The nanobody in this run covered a mostly helical patch on a DUF982 domain-containing protein from Rhizobium. The patch combined a nonpolar stretch, running from a loop into a helix, with arginines and small polar side chains nearby.

Target sequence: MSLRDCGQGVDVMQHSHGVWSSWVTVVFEHDNVRTLASPREALDVLQGEWPRPGGPRHRNAVNACRGALDKTTPLAIARASFLSACGEAGMACAVTAACPPHPVSITIP

Starting nanobody: EVQLVESGGGLVQAGGSLRLSCVASGIDASLLDVAWYRQPPGNERDWVATIDDDKTFYADSVKGRFTVSRDNAKNTLYLQMNSLEPEDTATYYCWDLDHDIWGQGTLVTVSS

Here is the predicted structure of the unmutated complex.
Amino acid sequence: MSLRDCGQGVDVMQHSHGVWSSWVTVVFEHDNVRTLASPREALDVLQGEWPRPGGPRHRNAVNACRGALDKTTPLAIARASFLSACGEAGMACAVTAACPPHPVSITIP
Amino acid sequence: EVQLVESGGGLVQAGGSLRLSCVASGIDASLLDVAWYRQPPGNERDWVATIDDDKTFYADSVKGRFTVSRDNAKNTLYLQMNSLEPEDTATYYCWDLDHDIWGQGTLVTVSS
Repeated sequence: MSLRDCGQGVDVMQHSHGVWSSWVTVVFEHDNVRTLASPREALDVLQGEWPRPGGPRHRNAVNACRGALDKTTPLAIARASFLSACGEAGMACAVTAACPPHPVSITIP
Repeated sequence: EVQLVESGGGLVQAGGSLRLSCVASGIDASLLDVAWYRQPPGNERDWVATIDDDKTFYADSVKGRFTVSRDNAKNTLYLQMNSLEPEDTATYYCWDLDHDIWGQGTLVTVSS
């Protein structure tokens, strides 16, 4: 989902299939920045080009995102598990507002 | 620093009860969103239950048997486990979702 679909796109998707209320922005190799709005998107990257696969936090995030898709694990658990996996892999990531085309001032400590 | 320490694990017979504690330091428990996980021997960690603000959520396998609660005066989160079954045997962990802090775990063994 692009940052330019702020509000309107997010509202529609949030009512359909497990979209997070606050999104996750991740920095991949070569400064490739992506913003993920859902456990589905998170699972795709966890099972795709993950830099250091197979660690305990990576496996936990895969399971949590699958559980969220099956509605057996809360969305917040899937998001937190994904952030934890990013840390394990040495990737920069942060929770960001769901509507970033009009960014509020965000102080990153 | 935020730290979590689990305790209360042990050996219990099937049908028994056990209460696990997760003592927080470096943050008030009233501000914590905590998830309980368990790792059965030779398996992955599985989500068990969550307390998020005033709401509690449970995995289907433990719903009706396990209860999460908070005691702000003792800065502690509890997992009350009733009607225990051998399949509940695992190392139980508490996890602070916001700070990505895990406890070291406490072993629960349920014998037939």

All structures and outcomes here were computed, not measured. Residues are numbered sequentially along each chain, without an antibody numbering scheme.

At the start, the binder's Tyr37, Trp47, Thr50 and Leu97 surrounded target Ile77, while its Trp47 and Phe57 met target Pro74. From the CDR3 loop, Trp95 lay against target Ala80 and Ser81, and Asp100 reached target Arg57 and Ser84. Framework Glu44 formed a salt bridge with target Arg59.

Each mutant was built from the working design, the best so far, and replaced it only by ranking higher. All edits were in the binder.

## Mutant 1: positions 97 and 100

Leu97Gly with Asp100Glu was predicted to be strongly deleterious. Leu97 had covered target Ile77 and Ala80, and Asp100 had made a salt bridge to target Arg57 and a hydrogen bond to Ser84. Glycine removes the nonpolar side chain, while glutamate keeps the charge but moves it outward. Either could explain why no reliable binding pose emerged.

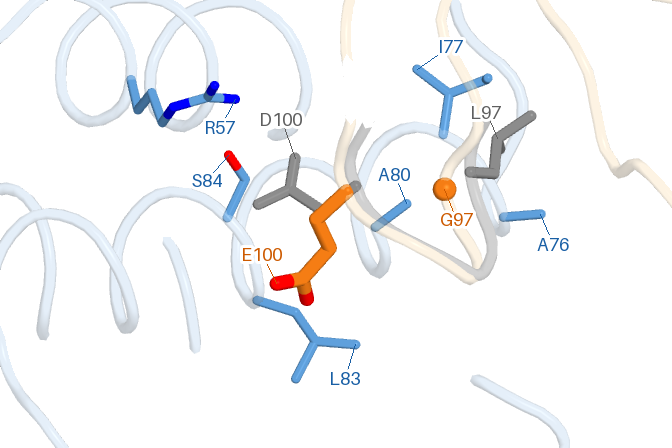
Leu97Gly and Asp100Glu overlaid on the earlier pose near target Arg57, Ile77, Ala80 and Ser84, with old side chains gray, new ones orange and target residues blue. Each close-up shows one of several predicted models, with close polar atoms joined by dashes; some don't hold up in repeat predictions, and the text doesn't count them.

## Mutant 2: positions 34 and 57

Val34Met and Phe57Gln together were predicted to boost binding, and this became the working design. Position 34, in CDR1, made no consistent target contact with either side chain. In CDR2, Gln57 rested against target Pro74 as phenylalanine had, suggesting that this contact did not need an aromatic ring. The contacts left the gain unexplained.

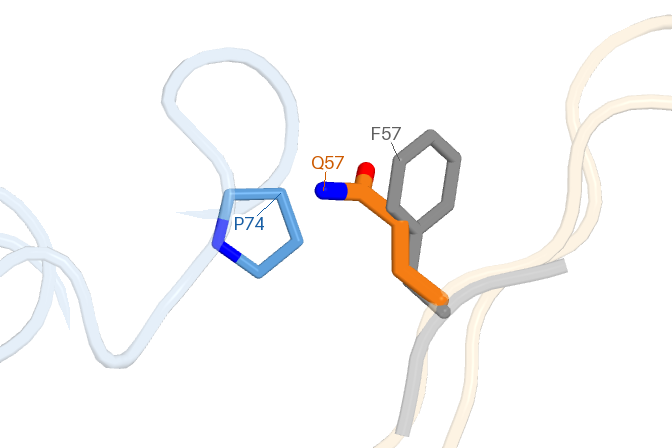
Phe57Gln beside target Pro74.

## Mutant 3: positions 97 and 100

Pairing Leu97Thr with Asp100Tyr was predicted to diminish binding sharply, leaving the complex uncertain. Threonine is shorter and more polar than the leucine that covered target Ile77 and Ala80. Tyrosine is bulky and uncharged, so it could not reproduce the salt bridge to target Arg57.

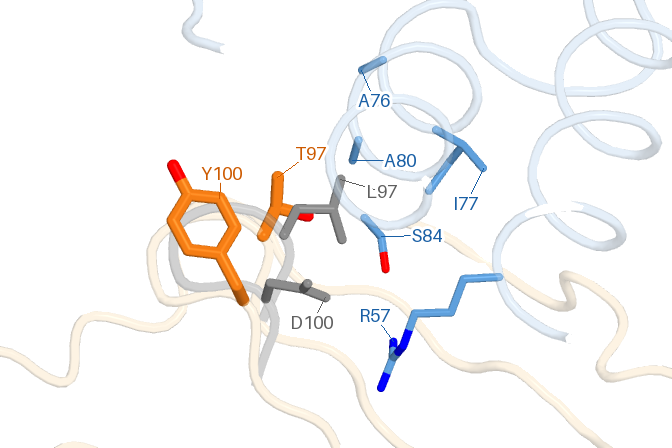
Leu97Thr and Asp100Tyr overlaid on the earlier pose near target Arg57, Ile77 and Ala80.

## Mutant 4: positions 35, 50 and 100

The combination of Ala35Gly, Thr50Leu and Asp100Lys was predicted to be highly deleterious. Ala35 in CDR1 had only grazed target Ile77, whereas Thr50 in CDR2 had sat against it. No dependable pose remained. Lysine's positive charge may have repelled target Arg57, though a larger residue at 50 or a more flexible backbone at 35 could also have mattered.

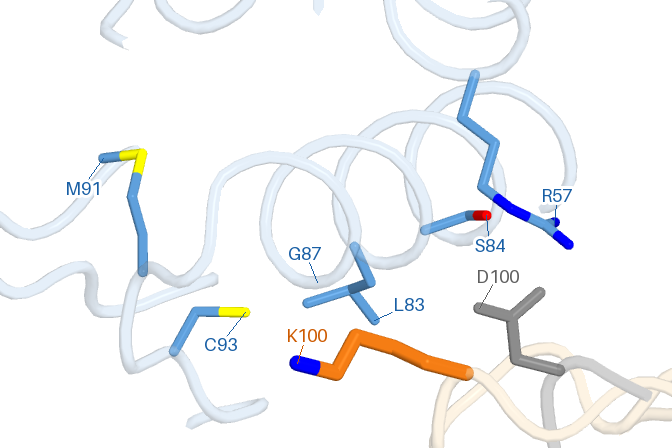
Asp100Lys with target Arg57 and Ser84.

## Mutant 5: positions 95 and 97

A large loss of binding was predicted for Trp95Val plus Leu97Phe. Tryptophan's broad ring had lain over target Ala80 and Ser81, small residues that let a flat side chain approach the helix closely. Valine offers much less surface, and phenylalanine may have crowded target Ile77. The binder found no convincing placement.

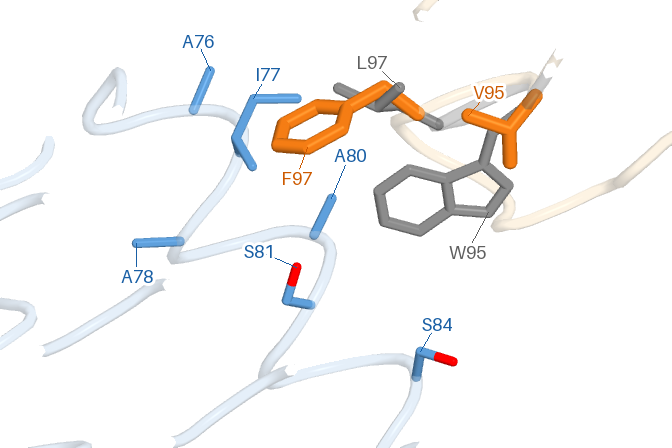
Trp95Val and Leu97Phe overlaid on the earlier pose near target Ile77, Ala80 and Ser81.

## Mutant 6: positions 97 and 100

Leu97Gly, this time with Asp100Asn, was predicted to diminish binding severely, and the pose was unresolved. Asparagine resembles aspartate in size and could in principle hydrogen-bond to target Ser84, but it lacks the charge to pair with Arg57. Since leucine's contacts also went, the value of that charge could not be isolated.

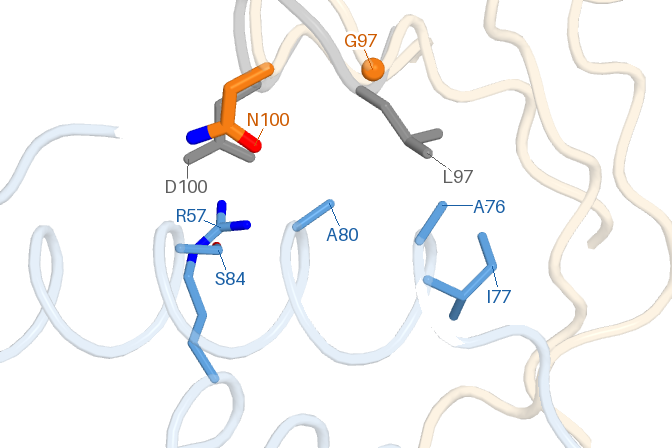
Leu97Gly and Asp100Asn overlaid on the earlier pose near target Arg57, Ile77 and Ser84.

## Mutant 7: positions 35 and 95

Ala35Gly and Trp95Tyr were jointly predicted to be very deleterious. Tyrosine kept an aromatic ring to face target Ala80 and Ser81, yet no trustworthy complex formed. Its smaller ring may have covered too little of the helix, or losing Ala35's methyl group near target Ile77 may have loosened the binding face.

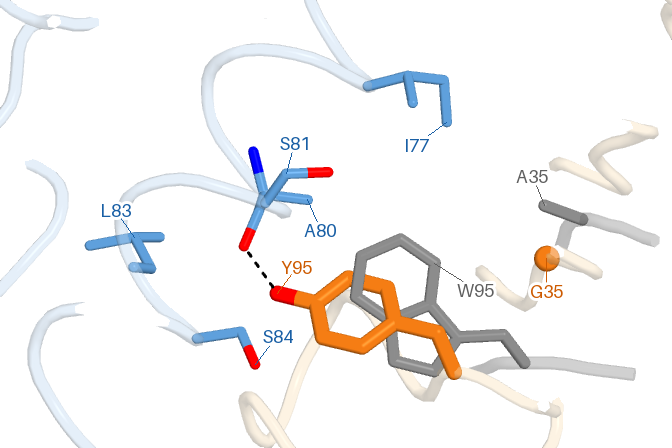
Trp95Tyr and Ala35Gly with target Ile77, Ala80 and Ser81.

## Mutant 8: positions 97 and 100

With Leu97Pro and Asp100Phe, predicted binding was greatly diminished. Proline restricts the backbone and may have reshaped CDR3 where it met target Ile77 and Ala80. Phenylalanine can make neither the salt bridge to target Arg57 nor the hydrogen bond to Ser84. The docking became unreliable.

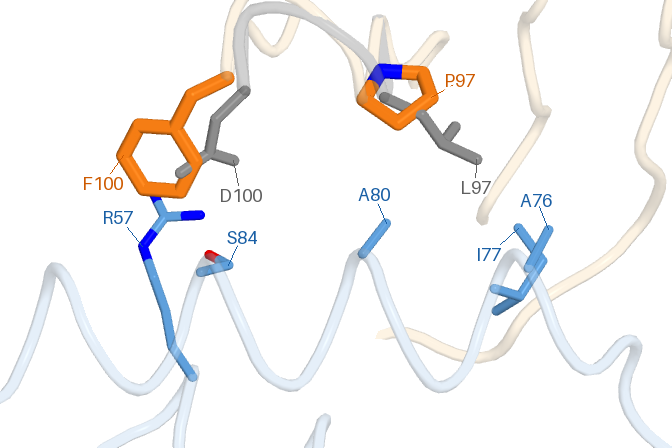
Leu97Pro and Asp100Phe overlaid on the earlier pose near target Arg57, Ile77 and Ser84.

## Mutant 9: positions 97 and 100

Leu97Ile alongside Asp100Ser was predicted to be strongly deleterious, with no settled pose. Isoleucine is as nonpolar as leucine but branches closer to the backbone, which could alter its fit against target Ile77 and Ala80. Serine's lack of a charge for target Arg57 was an equally plausible cause.

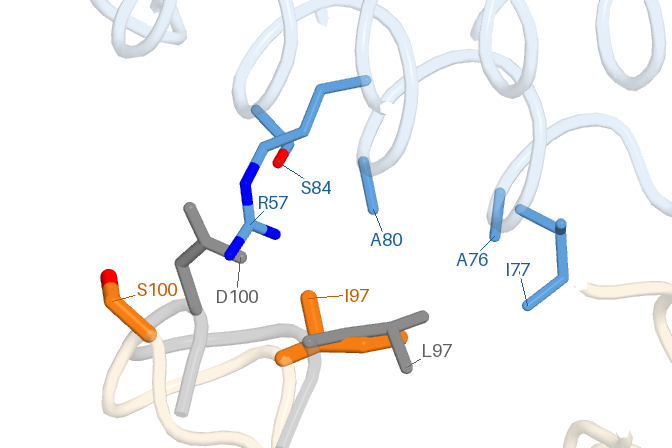
Leu97Ile and Asp100Ser overlaid on the earlier pose near target Arg57, Ile77 and Ala80.

## Mutant 10: positions 35 and 97

Ala35Leu combined with Leu97Ser was predicted to diminish binding steeply. Here Asp100 was retained, and the pose still became uncertain. Serine probably left target Ile77 and Ala80 poorly covered, while leucine at 35 may have been too large for a spot where alanine already brushed Ile77.

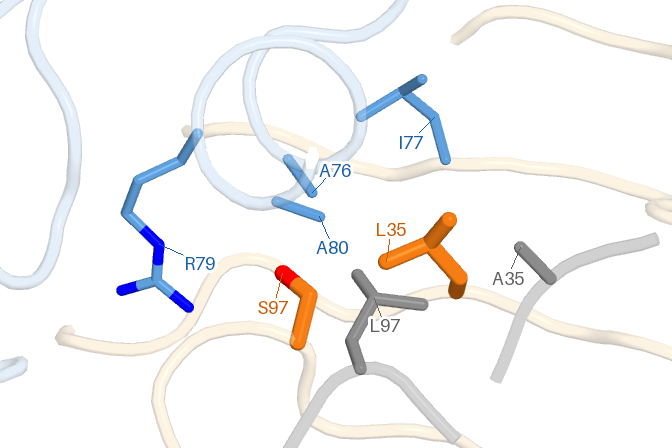
Ala35Leu and Leu97Ser with target Ile77 and Ala80.

## Mutant 11: positions 50, 97 and 100

Thr50Ile, Leu97Ile and Asp100Gly made a mutant predicted to be severely deleterious. The isoleucines reshaped side chains that had touched target Ile77, and glycine removed the carboxylate that engaged target Arg57 and Ser84. No credible pose emerged, so added nonpolar character at 50 apparently did not compensate.

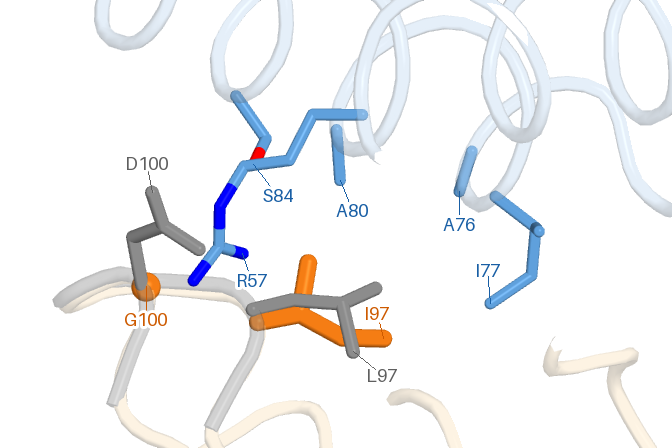
Leu97Ile and Asp100Gly overlaid on the earlier pose near target Arg57, Ile77 and Ser84.

## Mutant 12: positions 50, 57 and 97

Binding was predicted to diminish drastically with Thr50Asp, Gln57Met and Leu97Arg, and the arrangement was left in doubt. Aspartate and arginine put charges where Thr50 and Leu97 had met target Ile77, and burying charge against a hydrocarbon side chain is usually costly. Methionine's effect at target Pro74 could not be separated out.

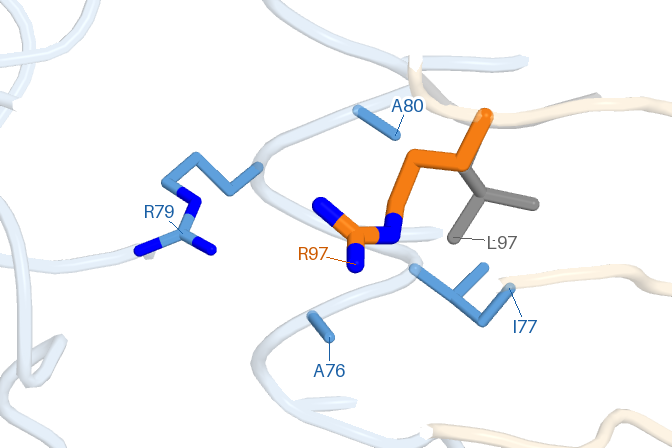
Leu97Arg overlaid on the earlier pose near target Ile77, Arg79 and Ala80.

## Mutant 13: positions 54 and 98

Asp54Glu with Asp98Asn was predicted to be beneficial, and both edits joined the working design. Neither position, in CDR2 and CDR3 respectively, touched the target consistently before or after. Removing a negative charge next to Leu97 might have helped CDR3 settle, but direct contacts did not account for the improvement.

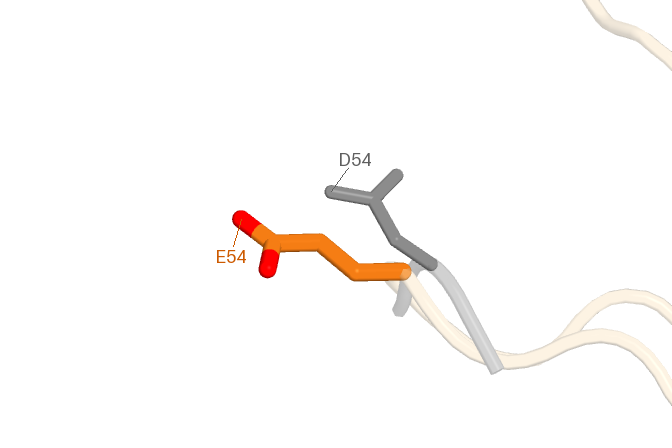
Asp54Glu, with no target residue close enough to draw.

## Mutant 14: positions 57 and 100

Gln57Thr plus Asp100Glu was predicted to be highly deleterious. Leu97 stayed and position 100 remained acidic, yet no reliable pose survived. Glutamate's extra length may have spoiled the geometry with target Arg57 and Ser84, although the shorter threonine could also have lost the contact with target Pro74.

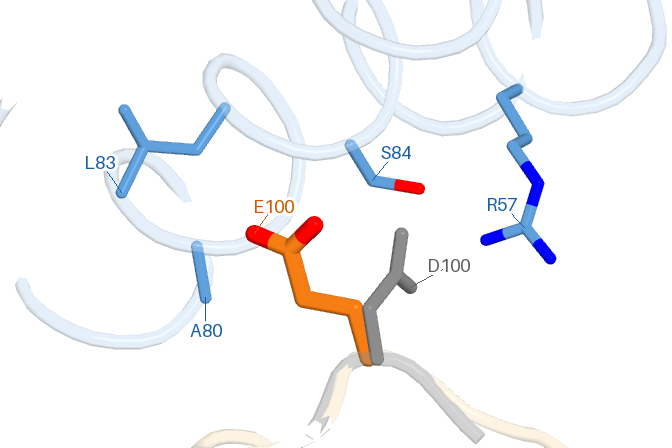
Asp100Glu overlaid on the earlier pose near target Arg57 and Ser84.

## Mutant 15: positions 53, 55 and 99

Together, Asp53Glu, Lys55Gly and His99Arg were predicted to boost binding, and all were carried forward. None of these positions had a persistent target contact, old or new, so the reason was unclear. Glycine may have eased the CDR2 turn, or arginine may have influenced CDR3's shape, but no edit could be credited alone.

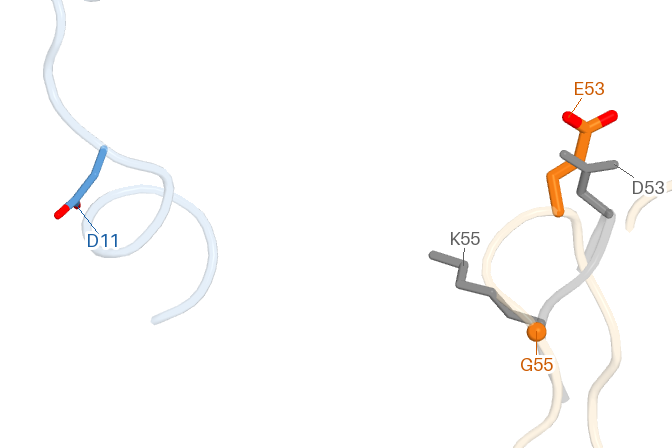
Lys55Gly and Asp53Glu with target Asp11.

## Mutant 16: positions 35 and 50

For Ala35Leu with Thr50Ile, the prediction was greatly diminished binding. Both edits enlarged side chains bordering target Ile77, and the complex lost its defined pose even with CDR3 unchanged. Crowding was a reasonable inference, though the loss of threonine's hydroxyl may also have contributed.

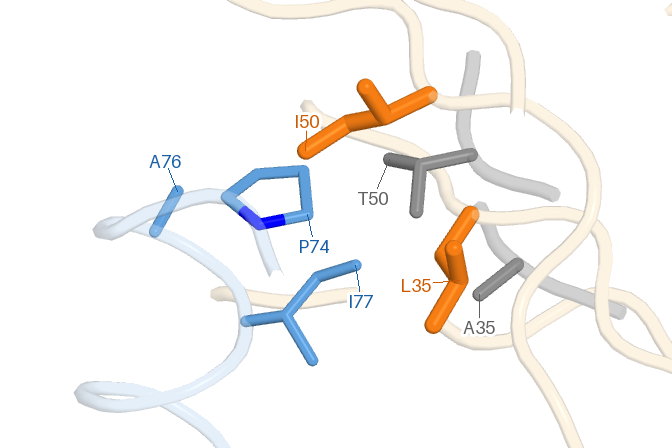
Thr50Ile and Ala35Leu with target Pro74, Ala76 and Ile77.

## What this target wants

The best design was mutant 15, carrying Val34Met, Asp53Glu, Asp54Glu, Lys55Gly, Phe57Gln, Asp98Asn and His99Arg. Its predicted binding was far better than at the start, with a confidently modelled interface.

Final nanobody: EVQLVESGGGLVQAGGSLRLSCVASGIDASLLDMAWYRQPPGNERDWVATIDEEGTQYADSVKGRFTVSRDNAKNTLYLQMNSLEPEDTATYYCWDLNRDIWGQGTLVTVSS

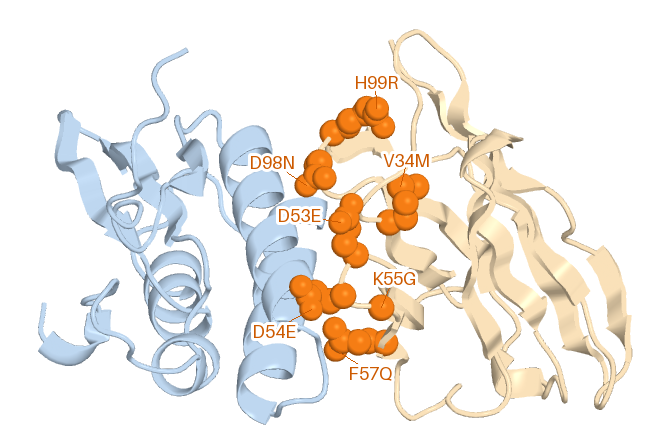
The final complex, with the target pale blue, the binder pale orange and side chains that differ from the start as orange spheres.

The predictions favor keeping the binder's CDR3 contacts: a broad aromatic Trp95 over target Ala80 and Ser81, a nonpolar Leu97 against target Ile77 and Ala80, and a short, acidic Asp100 for target Arg57 and Ser84. Beside target Ile77 they favor compact residues, Ala35 and Thr50, while glutamine at binder position 57 sufficed for target Pro74. The binder's Trp47, on target Thr73, Pro74 and Ile77, and its Glu44, paired with target Arg59, completed the interface but were never varied.

The predictions argue against extra bulk or charge around target Ile77, and against shrinking Trp95 or replacing Leu97 or Asp100, even with similar residues. Because edits always came in groups, these preferences remain inferences. The predicted gains came from mutants that preserved this core and mostly changed loop positions outside direct contact.